A proline in a short helix, with an alanine beside it, offers a compact nonpolar patch on the target, a Bacteroidota protein of the glyoxalase/bleomycin resistance protein/dioxygenase superfamily. The binder is a nanobody, numbered sequentially along its chain. Every structure and binding effect described here is inferred by computation, not observed.

Target sequence: MTFRYARHTTDLKRIEKFYTEIVGLQKLGSFEAHEEYDGIFLGIPGLDWHLEFTVSPEKPHSKFDEDDILVFYKDSPAELASMRSIIERHHIPFETPKNPYWSRYGLMISDPDGYKIMFALKHQS

Starting nanobody: QVQLVESGGGLVQAGDSLRVSCAGSGFTEDIDAIGWFRQAPGKEREFVASIDEGDDLDYADSVRGRFTISRDNAESMMYLQMNSLKPEDTAVYYCAAIRLDPEVTPPDWLKVYWGQGTQVTVSS

Predicted structure:
């Protein structure tokens, strides 16, 4: 199954910088002036998912809930430690998840639009 | 007090192999994973390889198939065998022990103990 998460934003360069430099995604492509939309695709080459961000003349209308979370699972505690180091070097504050389920073995920050991003380990049974 | 001491770094030629070692001591609590990180000049410290308490292995894509992590619990030693070395592998290599403390709030529930590092230089 192929998965795309698409979201409206105000600044594609700011979003690209965050998701490439902090989250570690790659720019997979872009488009301009498609029915007055510009957009970028961010992800990992070879994987069956990616993010799409777009801008248009109209600003985003939606507000997010504190429980609206993108979760990026890391393969090991060491990779999670690497993620913490990146976040700290960029002076991005850590946040406390509203749902306490995410407080265990996870790191939460906000992206440039204020949406919650979680880096976590897969749960054990 | 936790101590991690790396050794075995040096100057080698591209294509060579090198083995670095990490001696650990002073642990009073369970460790969830041990691993290697590296920092090249002018770059950020990056993940290389790890082994968790269940012997599950994880490798950065840039080293997968060339590097092998292993450990000797009886000797409190961890090793990184580096084969087919490239100039871009030049870095200070750090040993790390990672503890996940379920009784501490984020981000401090993730604790990393670092060694002092050992220099690996790969010339062309």
């Amino acid at each position: 199954m192929t998965f795309r998460y698409a979201r409206h934003t105000t600044d594609l360069k700011r979003i690209e910088k965050f998701y490439t430099e902090i989250v570690g995604l790659q720019k997979l492509g872009s488009f301009e002036a498609h029915e007055e939309y510009d957009g970028i695709f961010l992800g990992i080459p070879g994987l069956d998912w990616h993010l799409e961000f777009t801008v248009s003349p109209e600003k985003p209308h939606s507000k997010f809930d504190e429980d609206d979370i993108l979760v990026f699972y890391k393969d090991s505690p060491a990779e999670l430690a690497s993620m913490r180091s990146i976040i700290e070097r960029h002076h991005i504050p850590f946040e406390t998840p509203k749902n306490p389920y995410w407080s265990r073995y996870g790191l939460m920050i906000s992206d440039p639009d204020g949406y919650k991003i979680m880096f976590a380990l897969k749960h054990q049974s | 007090q936790v101590q991690l001491v790396e050794s075995g770094g040096g100057l080698v030629q591209a294509g060579d192999s090198l083995r670095v070692s990490c001696a650990g001591s002073g642990f009073t609590e369970d460790i969830d994973a041990i691993g290697w990180f590296r920092q090249a000049p002018g770059k950020e410290r990056e993940f290389v390889a790890s082994i968790d308490e269940g012997d599950d292995l994880d490798y950065a894509d840039s080293v997968r198939g060339r590097f092998t992590i292993s450990r000797d619990n009886a000797e409190s030693m961890m090793y990184l065998q580096m084969n087919s070395l490239k100039p871009e592998d030049t870095a200070v290599y750090y040993c790390a022990a990672i503890r996940l403390d379920p009784e501490v709030t984020p981000p401090d529930w993730l604790k990393v103990y670092w060694g002092q590092g050992t220099q690996v230089t790969v010339s062309s």

The proline is target P77, and the binder's A33, I98 and L100 rest against it. Framework residues F37 and F47 cover target A78, while binder E44 forms a salt bridge with target R89. CDR2 faces target D75, S76 and E79, and CDR3 reaches across L80, A81 and R84. The starting nanobody is the first working design.

## Design 1

A33→W/L110→F is predicted to destabilize binding. Originally, A33 in CDR1 touches target P77, and L110 in CDR3 lies against target L80, A81 and R84. The variant yields no reliable model of the complex. Both substitutions add bulk, so crowding is plausible, but no new contacts can be read.

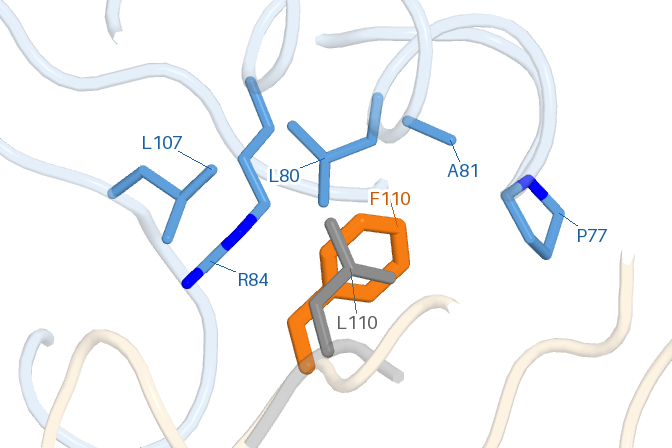
L110→F near target L80, A81 and R84, with the old side chain gray, the new one orange and target residues blue. These views use one predicted model apiece and draw its polar contacts as dashes; the description keeps to bonds found in a majority of the models.

## Design 2

The D58→Y/L110→F mutant is expected to bind less avidly than the working design. In CDR2, D58 hydrogen-bonds to target S76, despite lying near the like charges of D75 and E79. Tyrosine removes that repulsion and touches D75 and S76, but gives up the bond and the E79 contact. F110 keeps the leucine's contacts, so the visible losses are at position 58.

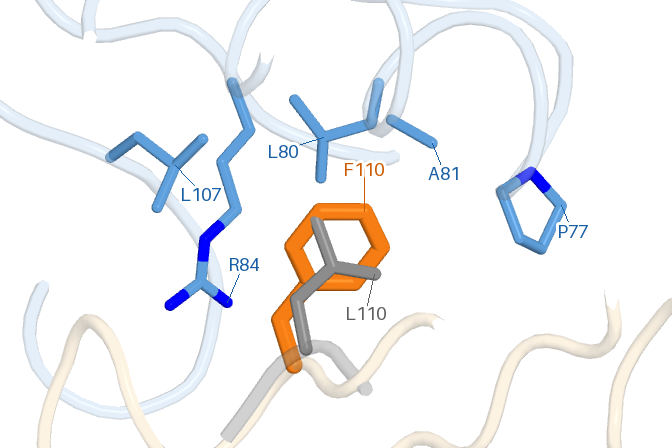
L110→F beside target L80, A81, R84 and L107.

## Design 3

The predicted outcome of D56→R/L110→I is a gain in binding. In CDR2, D56 has no lasting partner, whereas the longer arginine reaches target H123. I110 preserves the leucine's packing and backbone hydrogen bond to target R84, and adds target L107. A positive charge may suit the acidic surface near CDR2, and a branched aliphatic chain the nonpolar one under CDR3. Both substitutions enter the working design.

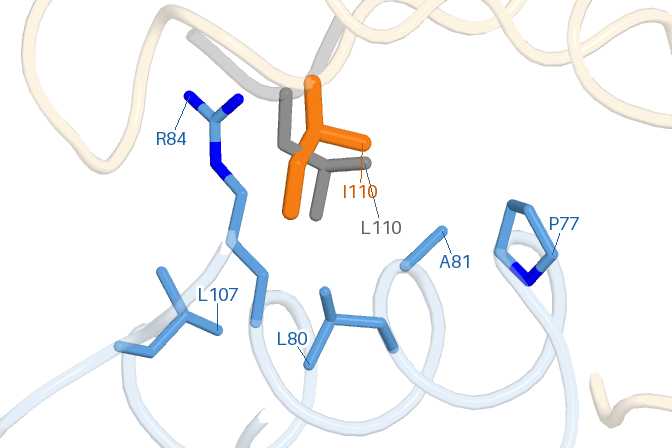
L110→I among target L80, A81, R84 and L107.

## Design 4

For S50→R/P107→S, the computed call is far worse. Before the change, S50 in CDR2 hydrogen-bonds to target S76, and P107 in CDR3 sits against target R84 and F94, with a backbone bond to R84. Afterward, the complex cannot be modelled with confidence. Arginine may be too long for the serine's space, and losing proline may loosen the loop.

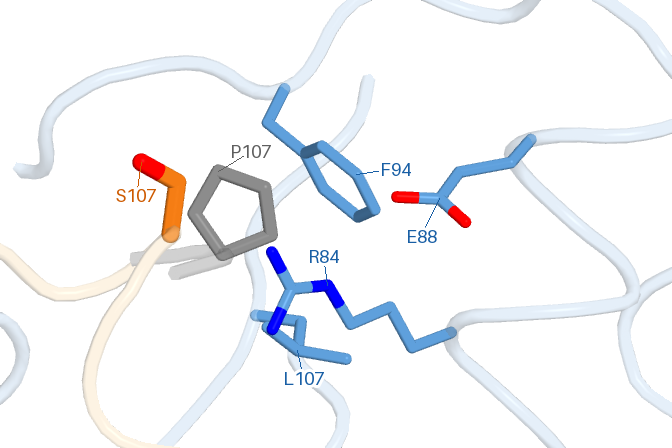
P107→S near target R84, F94 and L107.

## Design 5

P106→G/W109→G seems, in the prediction, to help binding. In CDR3, W109 gives up its packing on target L80, Y105 and G106, and its hydrogen bond to the G106 backbone. However, where binder P106 only grazes the target, glycine forms a backbone-to-backbone hydrogen bond with target S103. Binder T105 also gains contact with S103, and binder P107 with target L107. Flexibility may let the loop settle closer, offsetting the lost ring. Both glycines are carried forward.

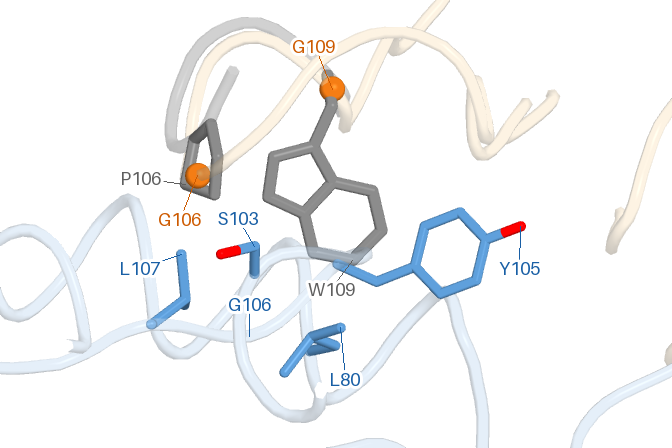
W109→G and P106→G beside target L80, S103, Y105 and G106.

## Design 6

The computed verdict on D52→R/R56→K is that it destabilizes binding. In CDR2, D52 scarcely meets target P77, while R52 lies against S76 and P77 and bonds to the D75 backbone. Yet K56 loses the arginine's hold on target H123. Binder S50 and D58 also lose their bonds to S76, and D58 leaves E79. The new contacts apparently cannot repay these losses.

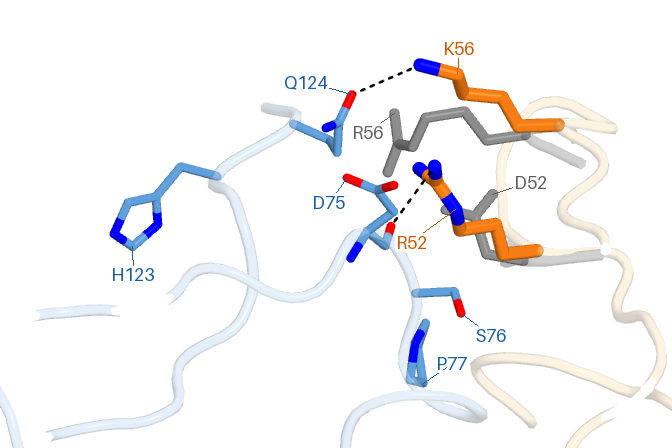
D52→R and R56→K near target D75, S76, P77 and H123.

## Design 7

The D32→F/D58→H mutant is predicted to bind less tightly than the working design. In CDR1, D32 rests on target P77, but phenylalanine only brushes target Y105. Histidine, like tyrosine at 58, touches target D75 and S76 without a hydrogen bond. Binder D52 picks up P77, but S50 loses its bond to S76. The rings seem to offer little in exchange for those polar interactions.

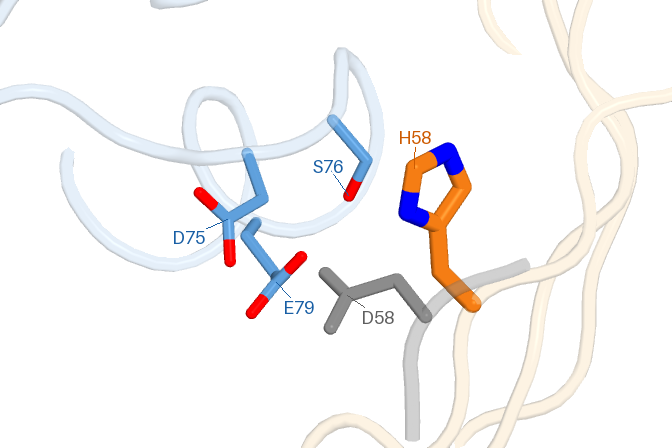
D58→H facing target D75, S76 and E79.

## Design 8

The modelled outcome of S50→Q/I110→E is a large loss of binding. No dependable complex emerges to compare with the S50 bond to target S76 or the packing of I110. Glutamine again lengthens position 50, and glutamate places a charge against target L80, A81 and L107. Either could be costly, even with target R84 nearby.

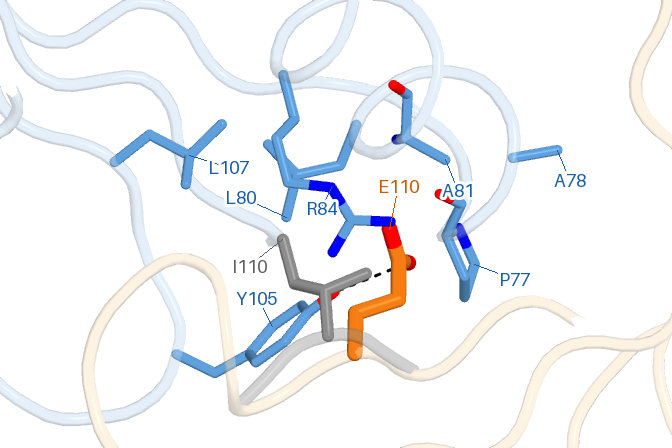
I110→E near target L80, A81, R84 and L107.

## Design 9

For P102→Y/V112→W, the predicted call is worse. Both CDR3 positions start at the margin, P102 skimming target R104 and V112 skimming target A81 and R84. Tyrosine now packs against target Y105 and tryptophan against A81, but binder S50 loses its bond to target S76. The larger side chains may shift the nanobody, though the local contacts alone do not explain the decline.

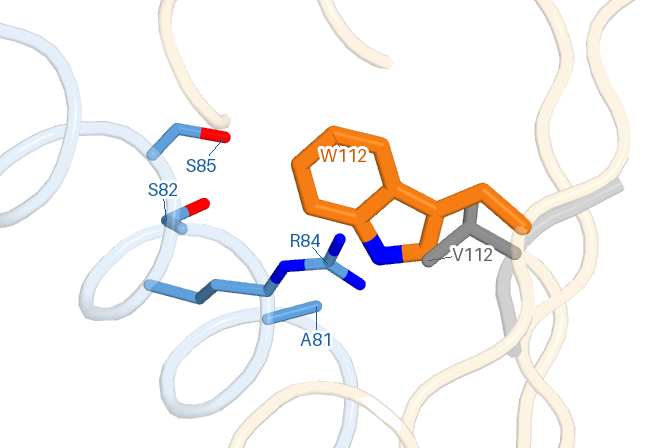
V112→W beside target A81 and R84.

## Design 10

D58→S/L100→D looks severely harmful to predicted binding. Serine sheds the aspartate's repulsion and its bond to target S76, making only faint contact with D75, S76 and E79. In CDR3, L100 covers target P77, whereas D100 meets target Y105 instead. Stripping a hydrophobic partner from the proline is a plausible cost, although this pair cannot separate the two effects.

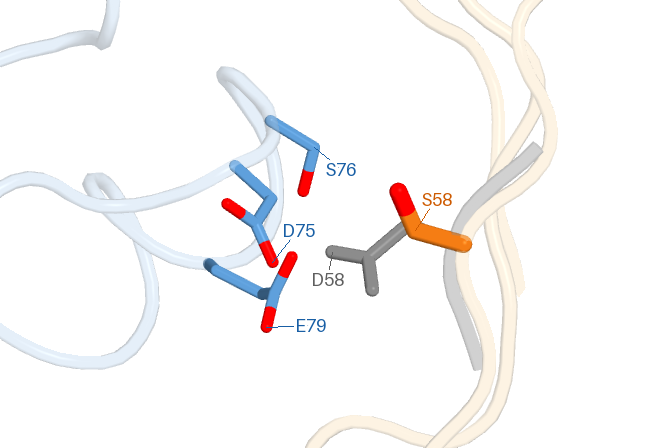
D58→S near target D75, S76 and E79.

## Design 11

R56→Y/I98→F is judged destabilizing in the modelled complex. Tyrosine retains target H123 and adds D75, but lacks a positive charge to complement that aspartate. In CDR3, F98 keeps the isoleucine's contacts with target P77 and A78 and extends to A81. Meanwhile binder D32 leaves P77, suggesting that the extra bulk may disturb neighboring packing.

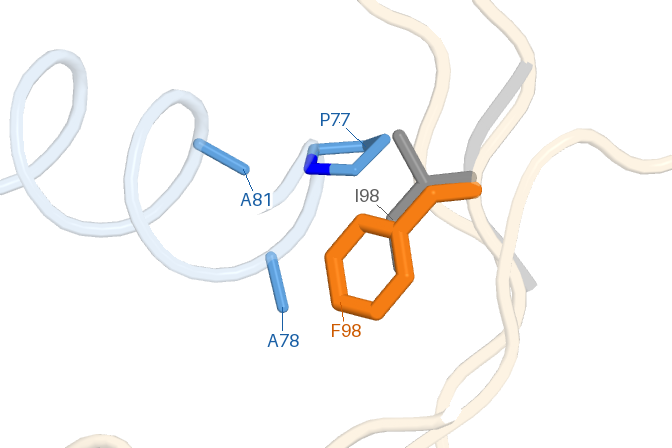
I98→F against target P77, A78 and A81.

## Design 12

The D58→L/G106→K mutant is expected to bind far less avidly than the working design. Leucine touches target S76 but cannot hydrogen-bond through its side chain. K106 trades the glycine's backbone bond with target S103 for one with target R84.

Binder D52 gains target P77, R56 bonds to the target D75 backbone, and I98 reaches target A81. Conversely, binder D32, S50 and T105 lose their interactions with target P77, S76 and S103, respectively. Such widespread rearrangement suggests a poorer overall fit.

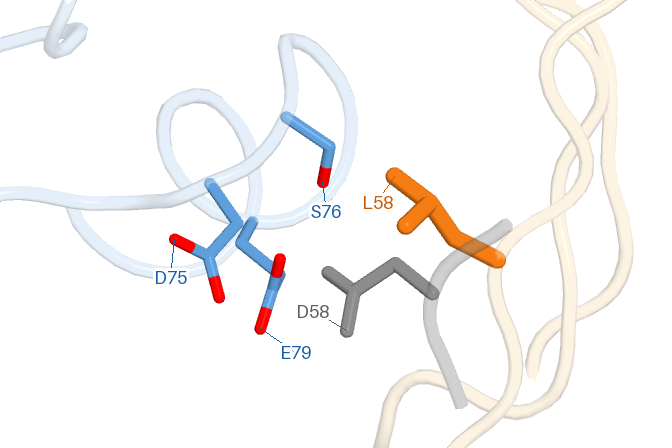
D58→L beside target D75, S76 and E79.

## Design 13

The computed outcome of R56→F/I98→L is a loss of binding. Like tyrosine, F56 meets target D75 and H123 without a charge. L98 touches target P77 and A78 just as isoleucine does, yet binder D32 slips off P77 and S50 loses its bond to target S76. Keeping the same partners evidently need not preserve the surrounding fit.

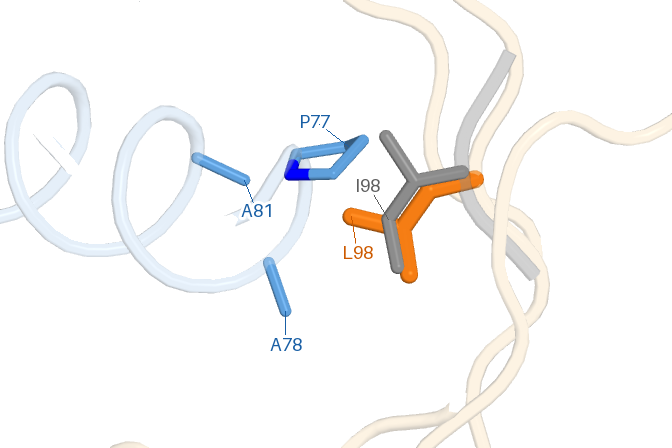
I98→L against target P77 and A78.

## Design 14

For E53→K/D58→S, the predicted call is better. Neither residue at CDR2 position 53 makes a persistent contact, but S58 now hydrogen-bonds to target E79, replacing an aspartate that bonds to S76 amid like charges. Both substitutions make CDR2 less negative, which probably suits target D75 and E79. The same serine accompanies a large predicted loss in design 10, so its partner substitution matters. This pair joins the working design.

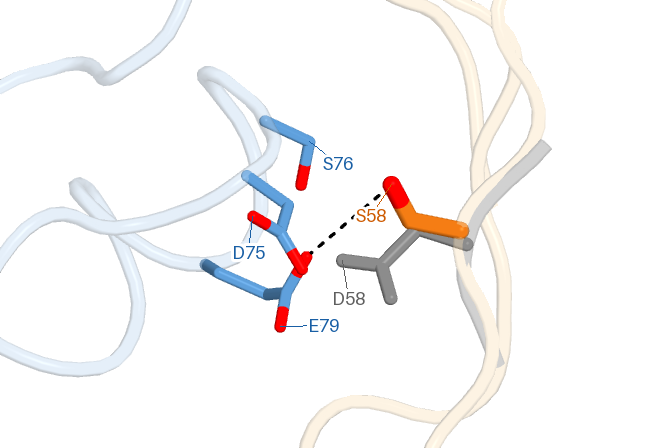
D58→S facing target D75, S76 and E79.

## Design 15

R56→L/G109→T appears to hurt modelled binding. Leucine makes only glancing contact with target D75 and H123, where arginine rests on H123. Threonine meets target Y105 more fully than glycine does, but binder S58 loses its bond to target E79. Weaker CDR2 interactions may outweigh the added CDR3 packing, so the working design stands.

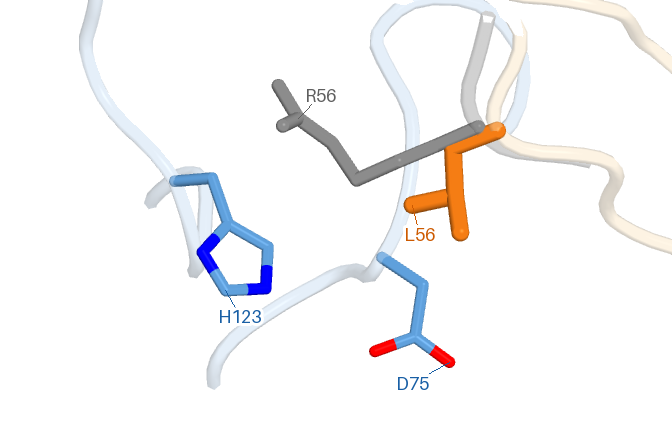
R56→L near target D75 and H123.

## What the target favors

The best overall is design 14, which carries E53→K/D56→R/D58→S/P106→G/W109→G/L110→I. Its interface is modelled with confidence, and it is predicted to bind far better than the starting nanobody.

Final nanobody: QVQLVESGGGLVQAGDSLRVSCAGSGFTEDIDAIGWFRQAPGKEREFVASIDKGDRLSYADSVRGRFTISRDNAESMMYLQMNSLKPEDTAVYYCAAIRLDPEVTGPDGIKVYWGQGTQVTVSS

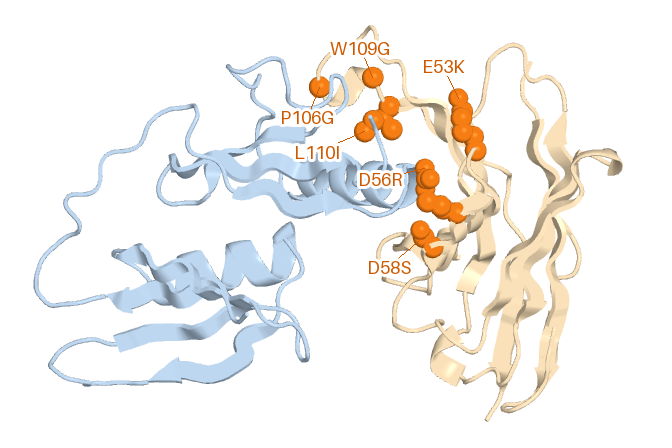
The whole final complex, with the target pale blue, the binder pale orange and side chains that differ from the start as orange spheres.

Because substitutions come in pairs, preferences at single positions remain inferences. The predictions favor close nonpolar packing around target P77 and A78, supplied by binder A33, F37, F47, I98 and L100, with D32 also touching the proline. Binder P107 and I110 cover target R84 and L107 and bond to R84 through their backbones, while E44 pairs with target R89. Glycines at binder 106 and 109 are favored together, perhaps for flexibility.

Near target D75 and E79, the predictions favor a less acidic CDR2, with lysine at 53, arginine at 56 reaching target H123, and a small hydrogen-bonding serine at 58. They argue against longer side chains at binder 50, rings or leucine at 56 and 58, acids at 100 and 110, and bulk added merely to touch more of the target.